# Substitutions in a nanobody designed against PqqA binding protein

The target is the PqqA binding protein from Gammaproteobacteria.

Target sequence: MNDLLTHELGLNTLLVDAQRVPAFNPMFRLQWEKAQDSYVLLYPEGMIKLNPSAGEILARVDGRQSEADITDALQQAFPEAGSLAGDVHEFMEVACEQNWIRFI

Starting nanobody, numbered sequentially along the chain: QVQLVESGGGLVQAGGSLRLSCAASRYVSLLNTMAWFRRAPGKEREFVAAIIGFAGTTYYADSVKGRFTISRDHAKNTVSLQMNSLRPEDTAVYYCAIAGPYDDYDDPDAYDYWGQGTRVTVSA

The predicted pose of the binder on its target:
Amino acid sequence: MNDLLTHELGLNTLLVDAQRVPAFNPMFRLQWEKAQDSYVLLYPEGMIKLNPSAGEILARVDGRQSEADITDALQQAFPEAGSLAGDVHEFMEVACEQNWIRFI
Amino acid sequence: QVQLVESGGGLVQAGGSLRLSCAASRYVSLLNTMAWFRRAPGKEREFVAAIIGFAGTTYYADSVKGRFTISRDHAKNTVSLQMNSLRPEDTAVYYCAIAGPYDDYDDPDAYDYWGQGTRVTVSA
């Protein structure tokens, strides 16, 4: 969990990995949960509460868009955030490690 | 490991203003929640303000709404708290904290990294 705060990213890793295409593993479904006022990931035995930015990234995971495509879309949707490539890359690493997504 | 260092605390008269700053020792992802908490003498830490994610959504404790403004400079890995119209009950040690993308913003147990705090004293 805490490893997200200490990861450092190299620019070469970002360029190479940006063409990978994330997809949800079949047991997970993203949903907006009104009672929690948040995005959640549903799975057979429970749910995982996400903050809004994790939710915005996962909402664009469709098995077709690359990491670069998702980054570009988020930068267009949230122009005041500036460059998001490193943030999206780090999130994809964590989401894959947590087995929420895989790369196809 | 991320180290957080707060600055900008001090003594101020009621009605005055202070700006607190918190510098992180290394890159902090925009996906993280950055927040300020405070602890008054003899009390537990209480939530003050948070800025969440790359959308920069902000939340405030009711006691500070309209008086305090949280902001973030991502390029500098800093979060700031502008405190206006200060009152004696704002006297506390103010802590900067960071949590990952999964946690409730107003629960101190959800935060993984904390600064050592900066002291704010508001005289009557």

None of these binders has been made or assayed, and all structures and outcomes are computed.

## Trial 1: D104Y

Carrying D104Y, the nanobody is predicted to bind about as well as the starting design, which serves as the template until a variant betters it. Binder Asp104, in CDR3, only grazes target Lys49, whereas tyrosine packs against it. The pose shifts, however: binder Ile52 gains contact with target Pro52, while backbone hydrogen bonds from binder Leu30 to target Asp87 and from binder Pro101 to target Asn51 disappear. Gains and losses may cancel, and Asp104 stays.

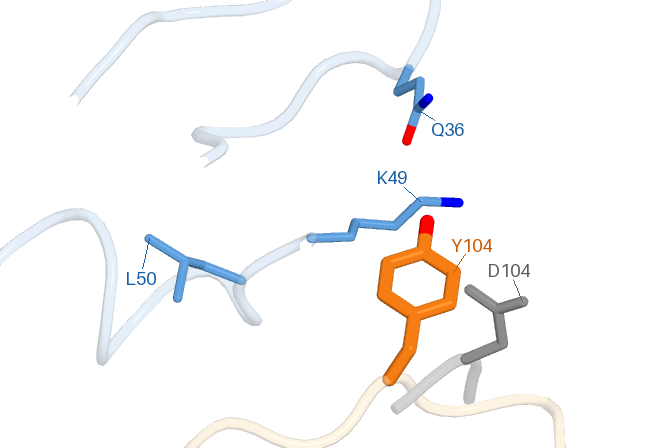
D104Y, with the old side chain in gray, the new one in orange, and target Gln36, Lys49 and Leu50 in blue. Each close-up shows one of several predicted models, with close polar atoms joined by dashes; the text follows the consensus of the predictions, so the two can differ.

## Trial 2: P101S

The substitution P101S alters CDR3, and the predicted grip on the target stays much as it was. Binder Pro101 hydrogen-bonds through its backbone to target Asn51, a residue that serine hardly reaches. The contacts do not explain why this loss is tolerated. The template keeps its proline.

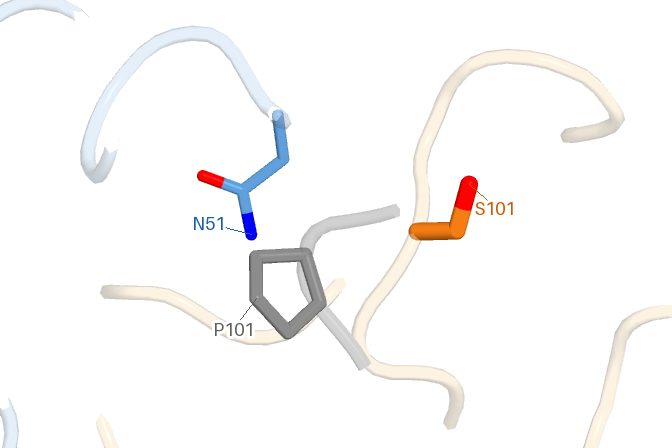
P101S beside target Asn51, with the old binder superimposed on the new pose.

## Trial 3: L31H

The substitution L31H, in CDR1, leaves computed affinity essentially unchanged. Binder Leu31 lies against target Ser53, Ile57, Asp87 and Phe91, all in helices. Histidine keeps the Phe91 contact and a backbone hydrogen bond to target Asn51, but exchanges the other partners for Glu90. Binder Ser29 also loses its hydrogen bond to target Asp87. Packing by the flat ring may compensate, but Leu31 is retained.

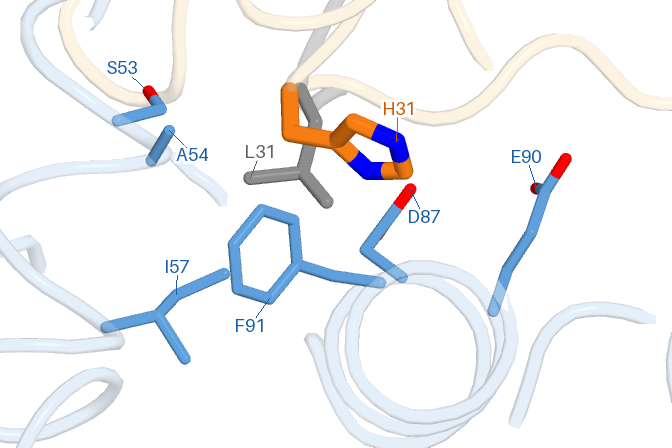
L31H among target Ser53, Ala54, Ile57, Asp87, Glu90 and Phe91.

## Trial 4: G56R

With G56R, the modelled interface is likely better than that of the template. Binder Gly56, in CDR2, has no lasting contact with the target, and arginine only brushes target Glu80 and Ala81. A positive charge near the glutamate could supply some attraction, although such light contact leaves the cause uncertain. The G56R variant becomes the template.

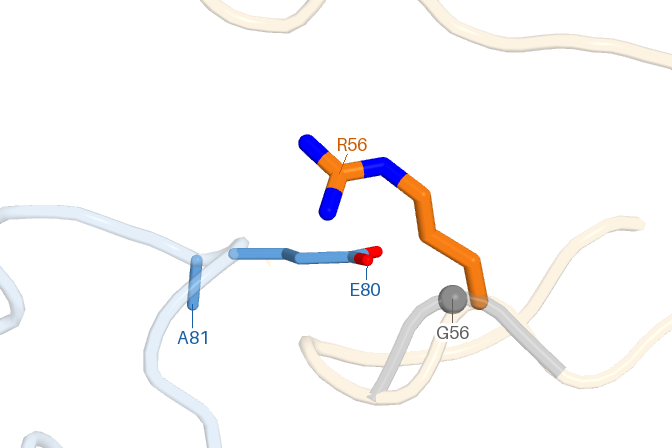
G56R near target Glu80 and Ala81.

## Trial 5: F54Q

Relative to the template, F54Q is predicted to weaken the association. Binder Phe54, in CDR2, rests against target Ser53, Ile57, Leu74, Phe78 and Leu84, and its backbone hydrogen-bonds to Ser53. The glutamine variant cannot be placed reliably on the target, so its contacts are unknown. A polar amide is presumably a poor replacement for an aromatic ring in this largely hydrophobic site. Phe54 stays.

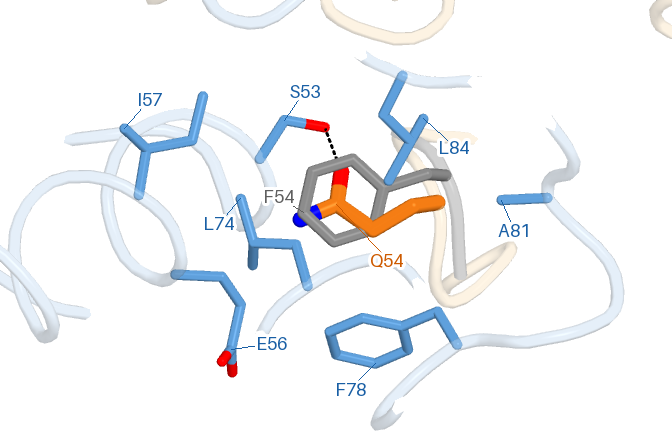
F54Q with target Ser53, Glu56, Ile57, Leu74, Phe78, Ala81 and Leu84.

## Trial 6: L30K

Carrying L30K, the nanobody is predicted to be a far stronger binder than the template. Binder Leu30, in CDR1, offers only a backbone hydrogen bond to target Asp87. Lysine preserves that bond, packs along target Leu84 and Asp87, and hydrogen-bonds to the target backbone at Ala81 and Ser83. Both parts of the side chain appear useful: the methylene groups provide packing, and the ammonium group suits carbonyl oxygens where a helix gives way to a loop. L30K joins G56R in the template.

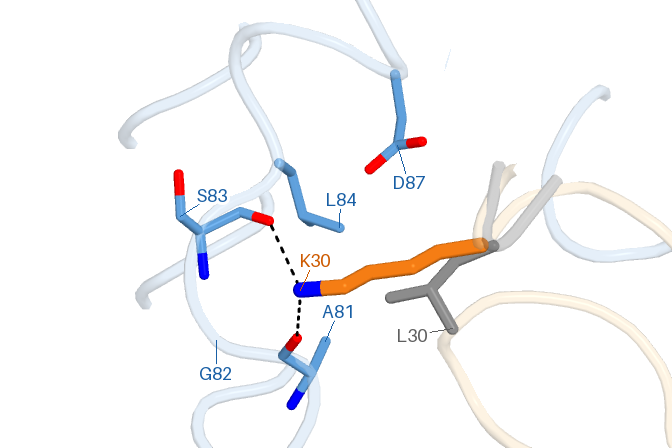
L30K beside target Ala81, Gly82, Ser83, Leu84 and Asp87.

## Trial 7: F54P

The binder is altered by F54P, and its modelled grip loosens. Proline still touches target Phe78 and Leu84, but gives up the phenylalanine's contacts with Ser53, Glu56, Leu74 and Ala81. Backbone hydrogen bonds also rearrange: binder Leu31 and Pro101 lose bonds to target Asn51, while binder Leu31 and Gly53 gain bonds to target Ser53. Proline is probably too small to fill the site and may distort CDR2. The template is unchanged.

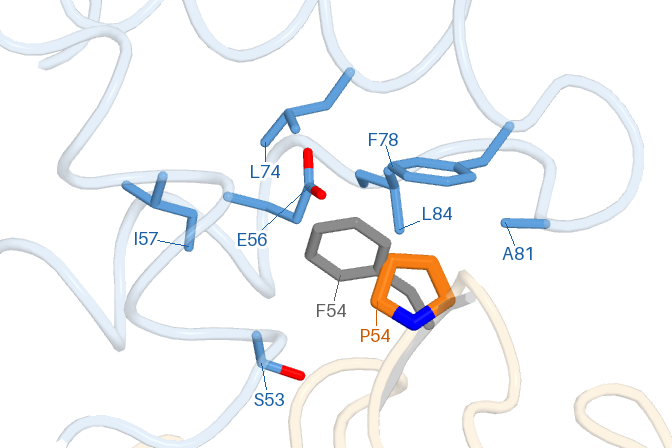
F54P with target Ser53, Glu56, Ile57, Leu74, Phe78, Ala81 and Leu84.

## Trial 8: L31K

The substitution L31K sharply lowers predicted affinity. Lysine remains against target Phe91 and forms a salt bridge with Glu90, but loses the leucine's packing on target Ser53, Ile57 and Asp87 and its backbone bond to Asn51. Binder Tyr27 also stops packing against target Asp87. Neither the salt bridge nor added packing by binder Lys30 and Tyr102 seems to repay the cost of putting a charge into a partly hydrophobic site. Leu31 stays.

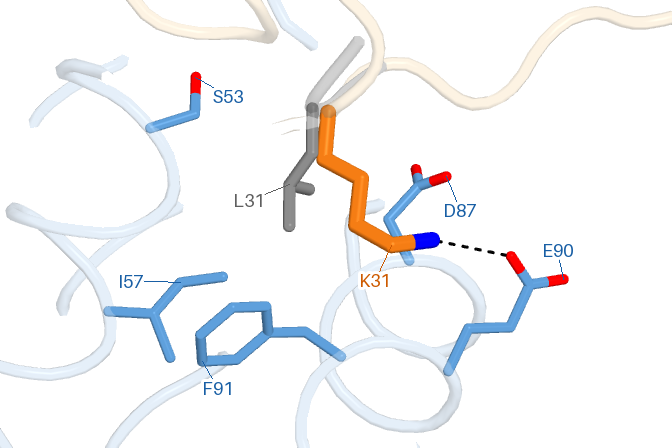
L31K among target Ser53, Ile57, Asp87, Glu90 and Phe91.

## Trial 9: D103G

With D103G, in CDR3, the computed interface is likely better than the template's. Binder Asp103 packs against target Lys49 and Leu50 and shares a main-chain hydrogen bond with Lys49, a strand residue. Glycine keeps only the hydrogen bond, so the contacts alone do not account for the gain. It may relieve backbone strain or avoid the cost of stripping water from a carboxylate. The template now carries L30K/G56R/D103G.

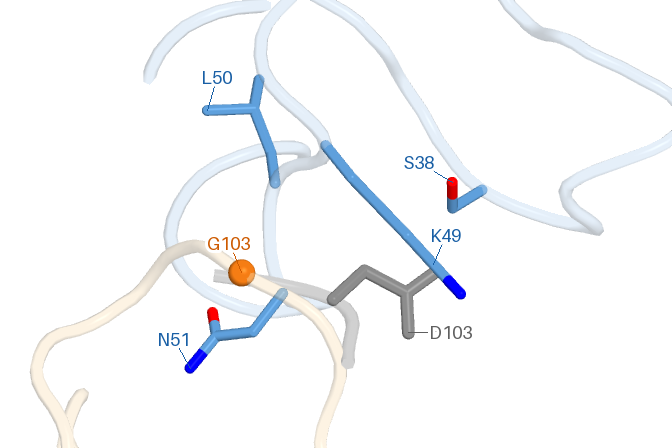
D103G beside target Ser38, Lys49, Leu50 and Asn51.

## Trial 10: K30Y

Compared with the template, K30Y is expected to weaken the association. Tyrosine lies against target Ala81, Leu84 and Asp87 and keeps the backbone bond to Asp87, but lacks the lysine's hydrogen bonds to the main chain of Ala81 and Ser83. Packing elsewhere shows both gains and losses. The result suggests that covering this surface cannot replace donating hydrogen bonds to it. Binder Lys30 is retained.

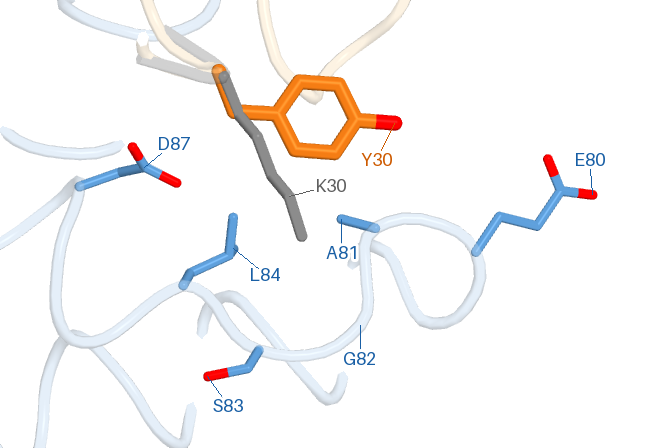
K30Y with target Glu80, Ala81, Gly82, Ser83, Leu84 and Asp87.

## Trial 11: L31Q

Carrying L31Q, the nanobody is predicted to be a weaker binder than the template. Glutamine holds the backbone bond to target Asn51 and the contact with Phe91, but no longer packs against Ser53, Ile57 or Asp87. Histidine loses the same partners without evident penalty in trial 3, although on an earlier template. Its ring adds packing on target Glu90, a possible compensation that glutamine lacks. Leu31 stays.

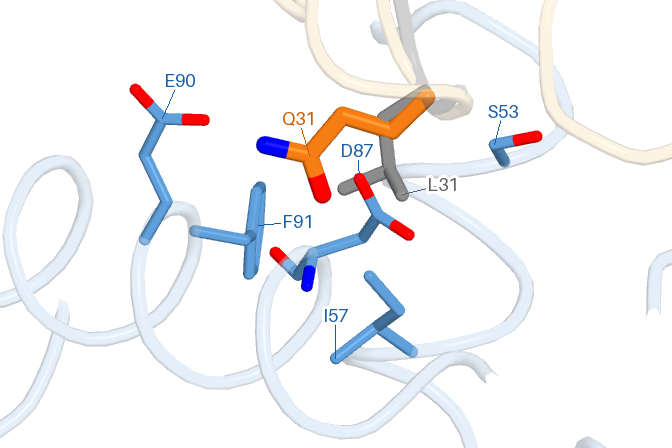
L31Q among target Ser53, Ile57, Asp87, Glu90 and Phe91.

## Trial 12: I52S

The substitution I52S alters CDR2 and leaves the computed grip about the same. Binder Ile52 touches target Asn51 and Pro52, while the smaller serine reaches only Pro52. The bulk of isoleucine therefore seems to contribute little. With no clear gain from serine, the template keeps Ile52.

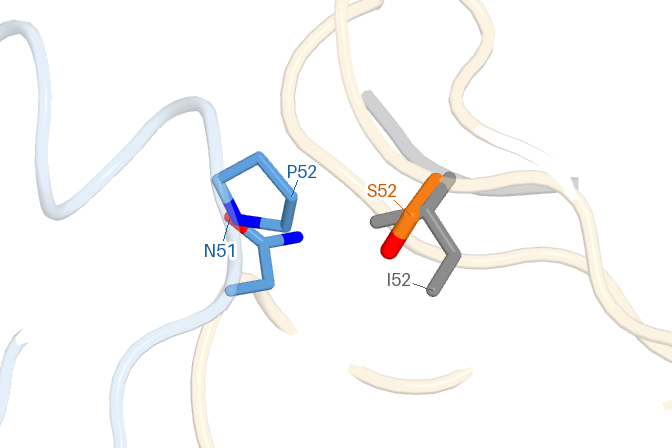
I52S beside target Asn51 and Pro52.

## Trial 13: S29D

The substitution S29D, in CDR1, lowers modelled affinity. Binder Ser29 hydrogen-bonds to target Asp87. Aspartate still touches that residue, but replaces the bond with a close approach of two negative charges. Repulsion and the missing donor probably outweigh a new contact between binder Phe54 and target Ile57. Ser29 is retained.

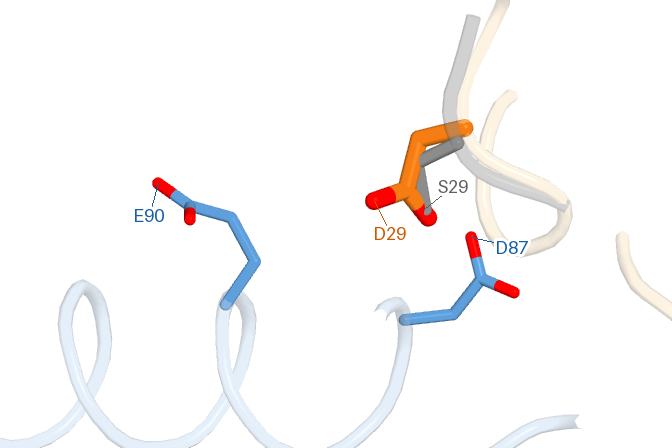
S29D near target Asp87 and Glu90.

## Trial 14: G53F

With G53F, the modelled interface is likely on a par with the template's. Binder Gly53, in CDR2, scarcely meets target Ser53, whereas phenylalanine packs against target Ala81. Binder Arg56 gains a salt bridge to target Glu80, and the backbone bond to target Ser53 passes from binder Phe54 to Leu31. The cost of accommodating the ring may offset these additions. Gly53 stays.

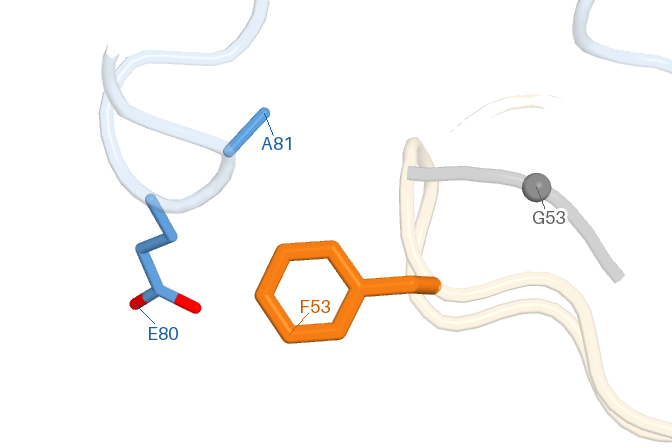
G53F near target Glu80 and Ala81, with the old binder superimposed on the new pose.

## Trial 15: D104Y

Relative to the current template, D104Y hardly alters the predicted association. Binder Asp104 now forms a salt bridge with target Lys49, which it only grazes in trial 1. Tyrosine trades that bridge for packing on target Lys49 and Gln36 and a hydrogen bond to Gln36. The two arrangements appear similar in value, and Asp104 remains.

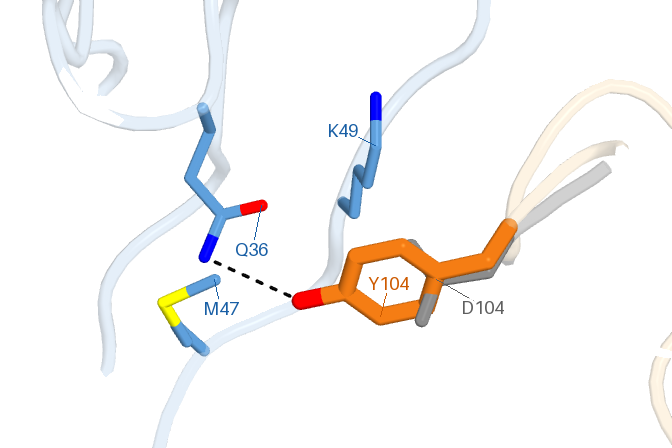
D104Y with target Gln36, Met47 and Lys49.

## Trial 16: P101G

Carrying P101G, the nanobody is expected to be a weaker binder than the template. Binder Pro101 here packs against target Ala54 and Phe91 and shares a main-chain hydrogen bond with Asn51. Glycine makes no persistent contact. Although binder Tyr102 now touches target Asn51, binder Gly103 loses its bond to target Lys49. Removing the ring plausibly sacrifices both packing and loop rigidity, and Pro101 stays.

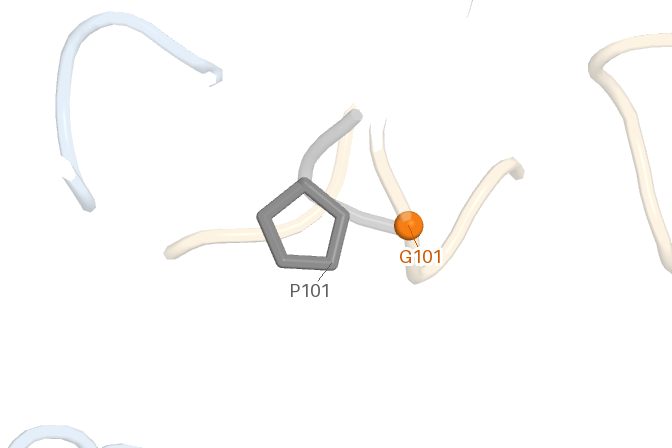
P101G, with the old binder superimposed on the new pose and no target residue near enough to draw.

## Trial 17: P101N

The binder is altered by P101N, and its predicted grip slackens. Asparagine maintains backbone bonding to target Asn51 but loses the packing on Ala54 and Phe91, while contacts of binder Ile52 and Phe54 shift. The proline's packing thus seems to matter. That packing is absent from the starting design, which may explain why serine is tolerated in trial 2. The template keeps Pro101.

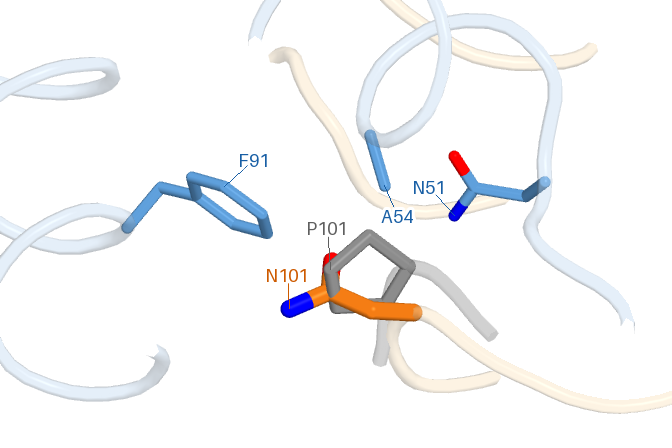
P101N beside target Asn51, Ala54 and Phe91.

## Trial 18: K30R

The substitution K30R lowers computed affinity. Arginine keeps the packing on target Leu84 and Asp87 and the hydrogen bond to Ala81, and adds a salt bridge with Asp87. It loses the hydrogen bond to target Ser83 and the backbone bond to Asp87. Lysine's compact ammonium group probably fits this loop better than a broad guanidinium group of the same charge. Lys30 stays.

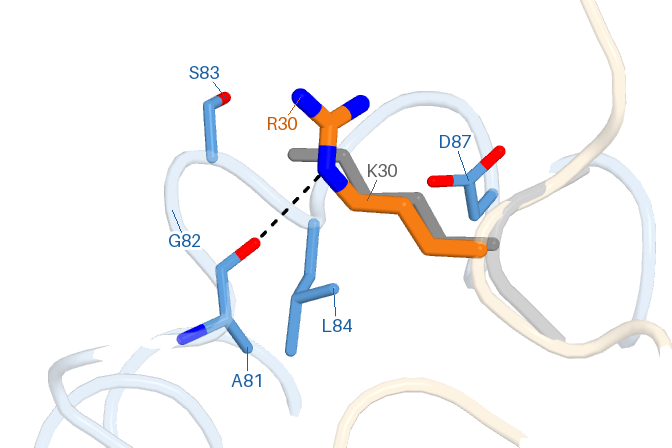
K30R with target Ala81, Gly82, Ser83, Leu84 and Asp87.

## The final design and what the target favors

The best design carries L30K/G56R/D103G and is predicted to bind far better than the start, with a confidently modelled interface.

Final sequence: QVQLVESGGGLVQAGGSLRLSCAASRYVSKLNTMAWFRRAPGKEREFVAAIIGFARTTYYADSVKGRFTISRDHAKNTVSLQMNSLRPEDTAVYYCAIAGPYGDYDDPDAYDYWGQGTRVTVSA

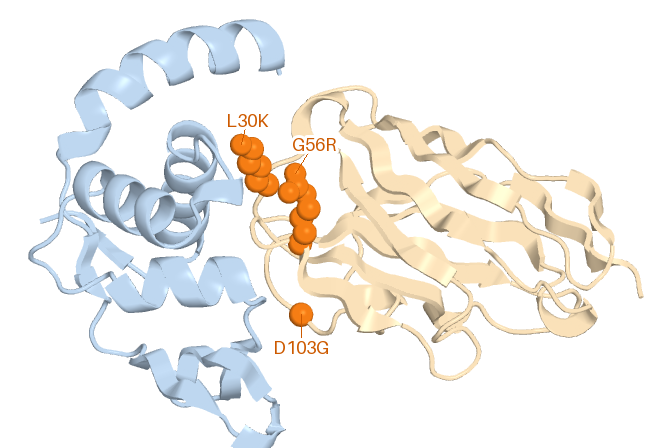
The final complex, with the target in pale blue, the binder in pale orange and the side chains that differ from the start as orange spheres.

In CDR1, the predictions favor lysine at position 30, the source of the largest gain, where it bonds to the backbone of target Ala81 and Ser83. Leucine, tyrosine and arginine all fare worse. Binder Tyr27 and Ser29 hydrogen-bond to target Asp87, and a negative charge at 29 is best avoided. Position 31 suits leucine against target Ile57 and Phe91. Histidine is tolerated there in the starting design, but glutamine and especially lysine are disfavored in later templates.

In CDR2, the predictions favor phenylalanine over glutamine or proline at 54, facing the hydrophobic patch of target Leu74, Phe78 and Leu84, and arginine over glycine at 56. In CDR3, they favor proline at 101 and glycine at 103, whose backbones pair with target Asn51 and Lys49. Binder positions 52, 53 and 104 tolerate the substitutions tried.

Overall, the modelled target rewards hydrophobic packing on its helices and well-placed hydrogen bonds to its backbone. Giving these up for a salt bridge, as in L31K and K30R, is expected to weaken binding.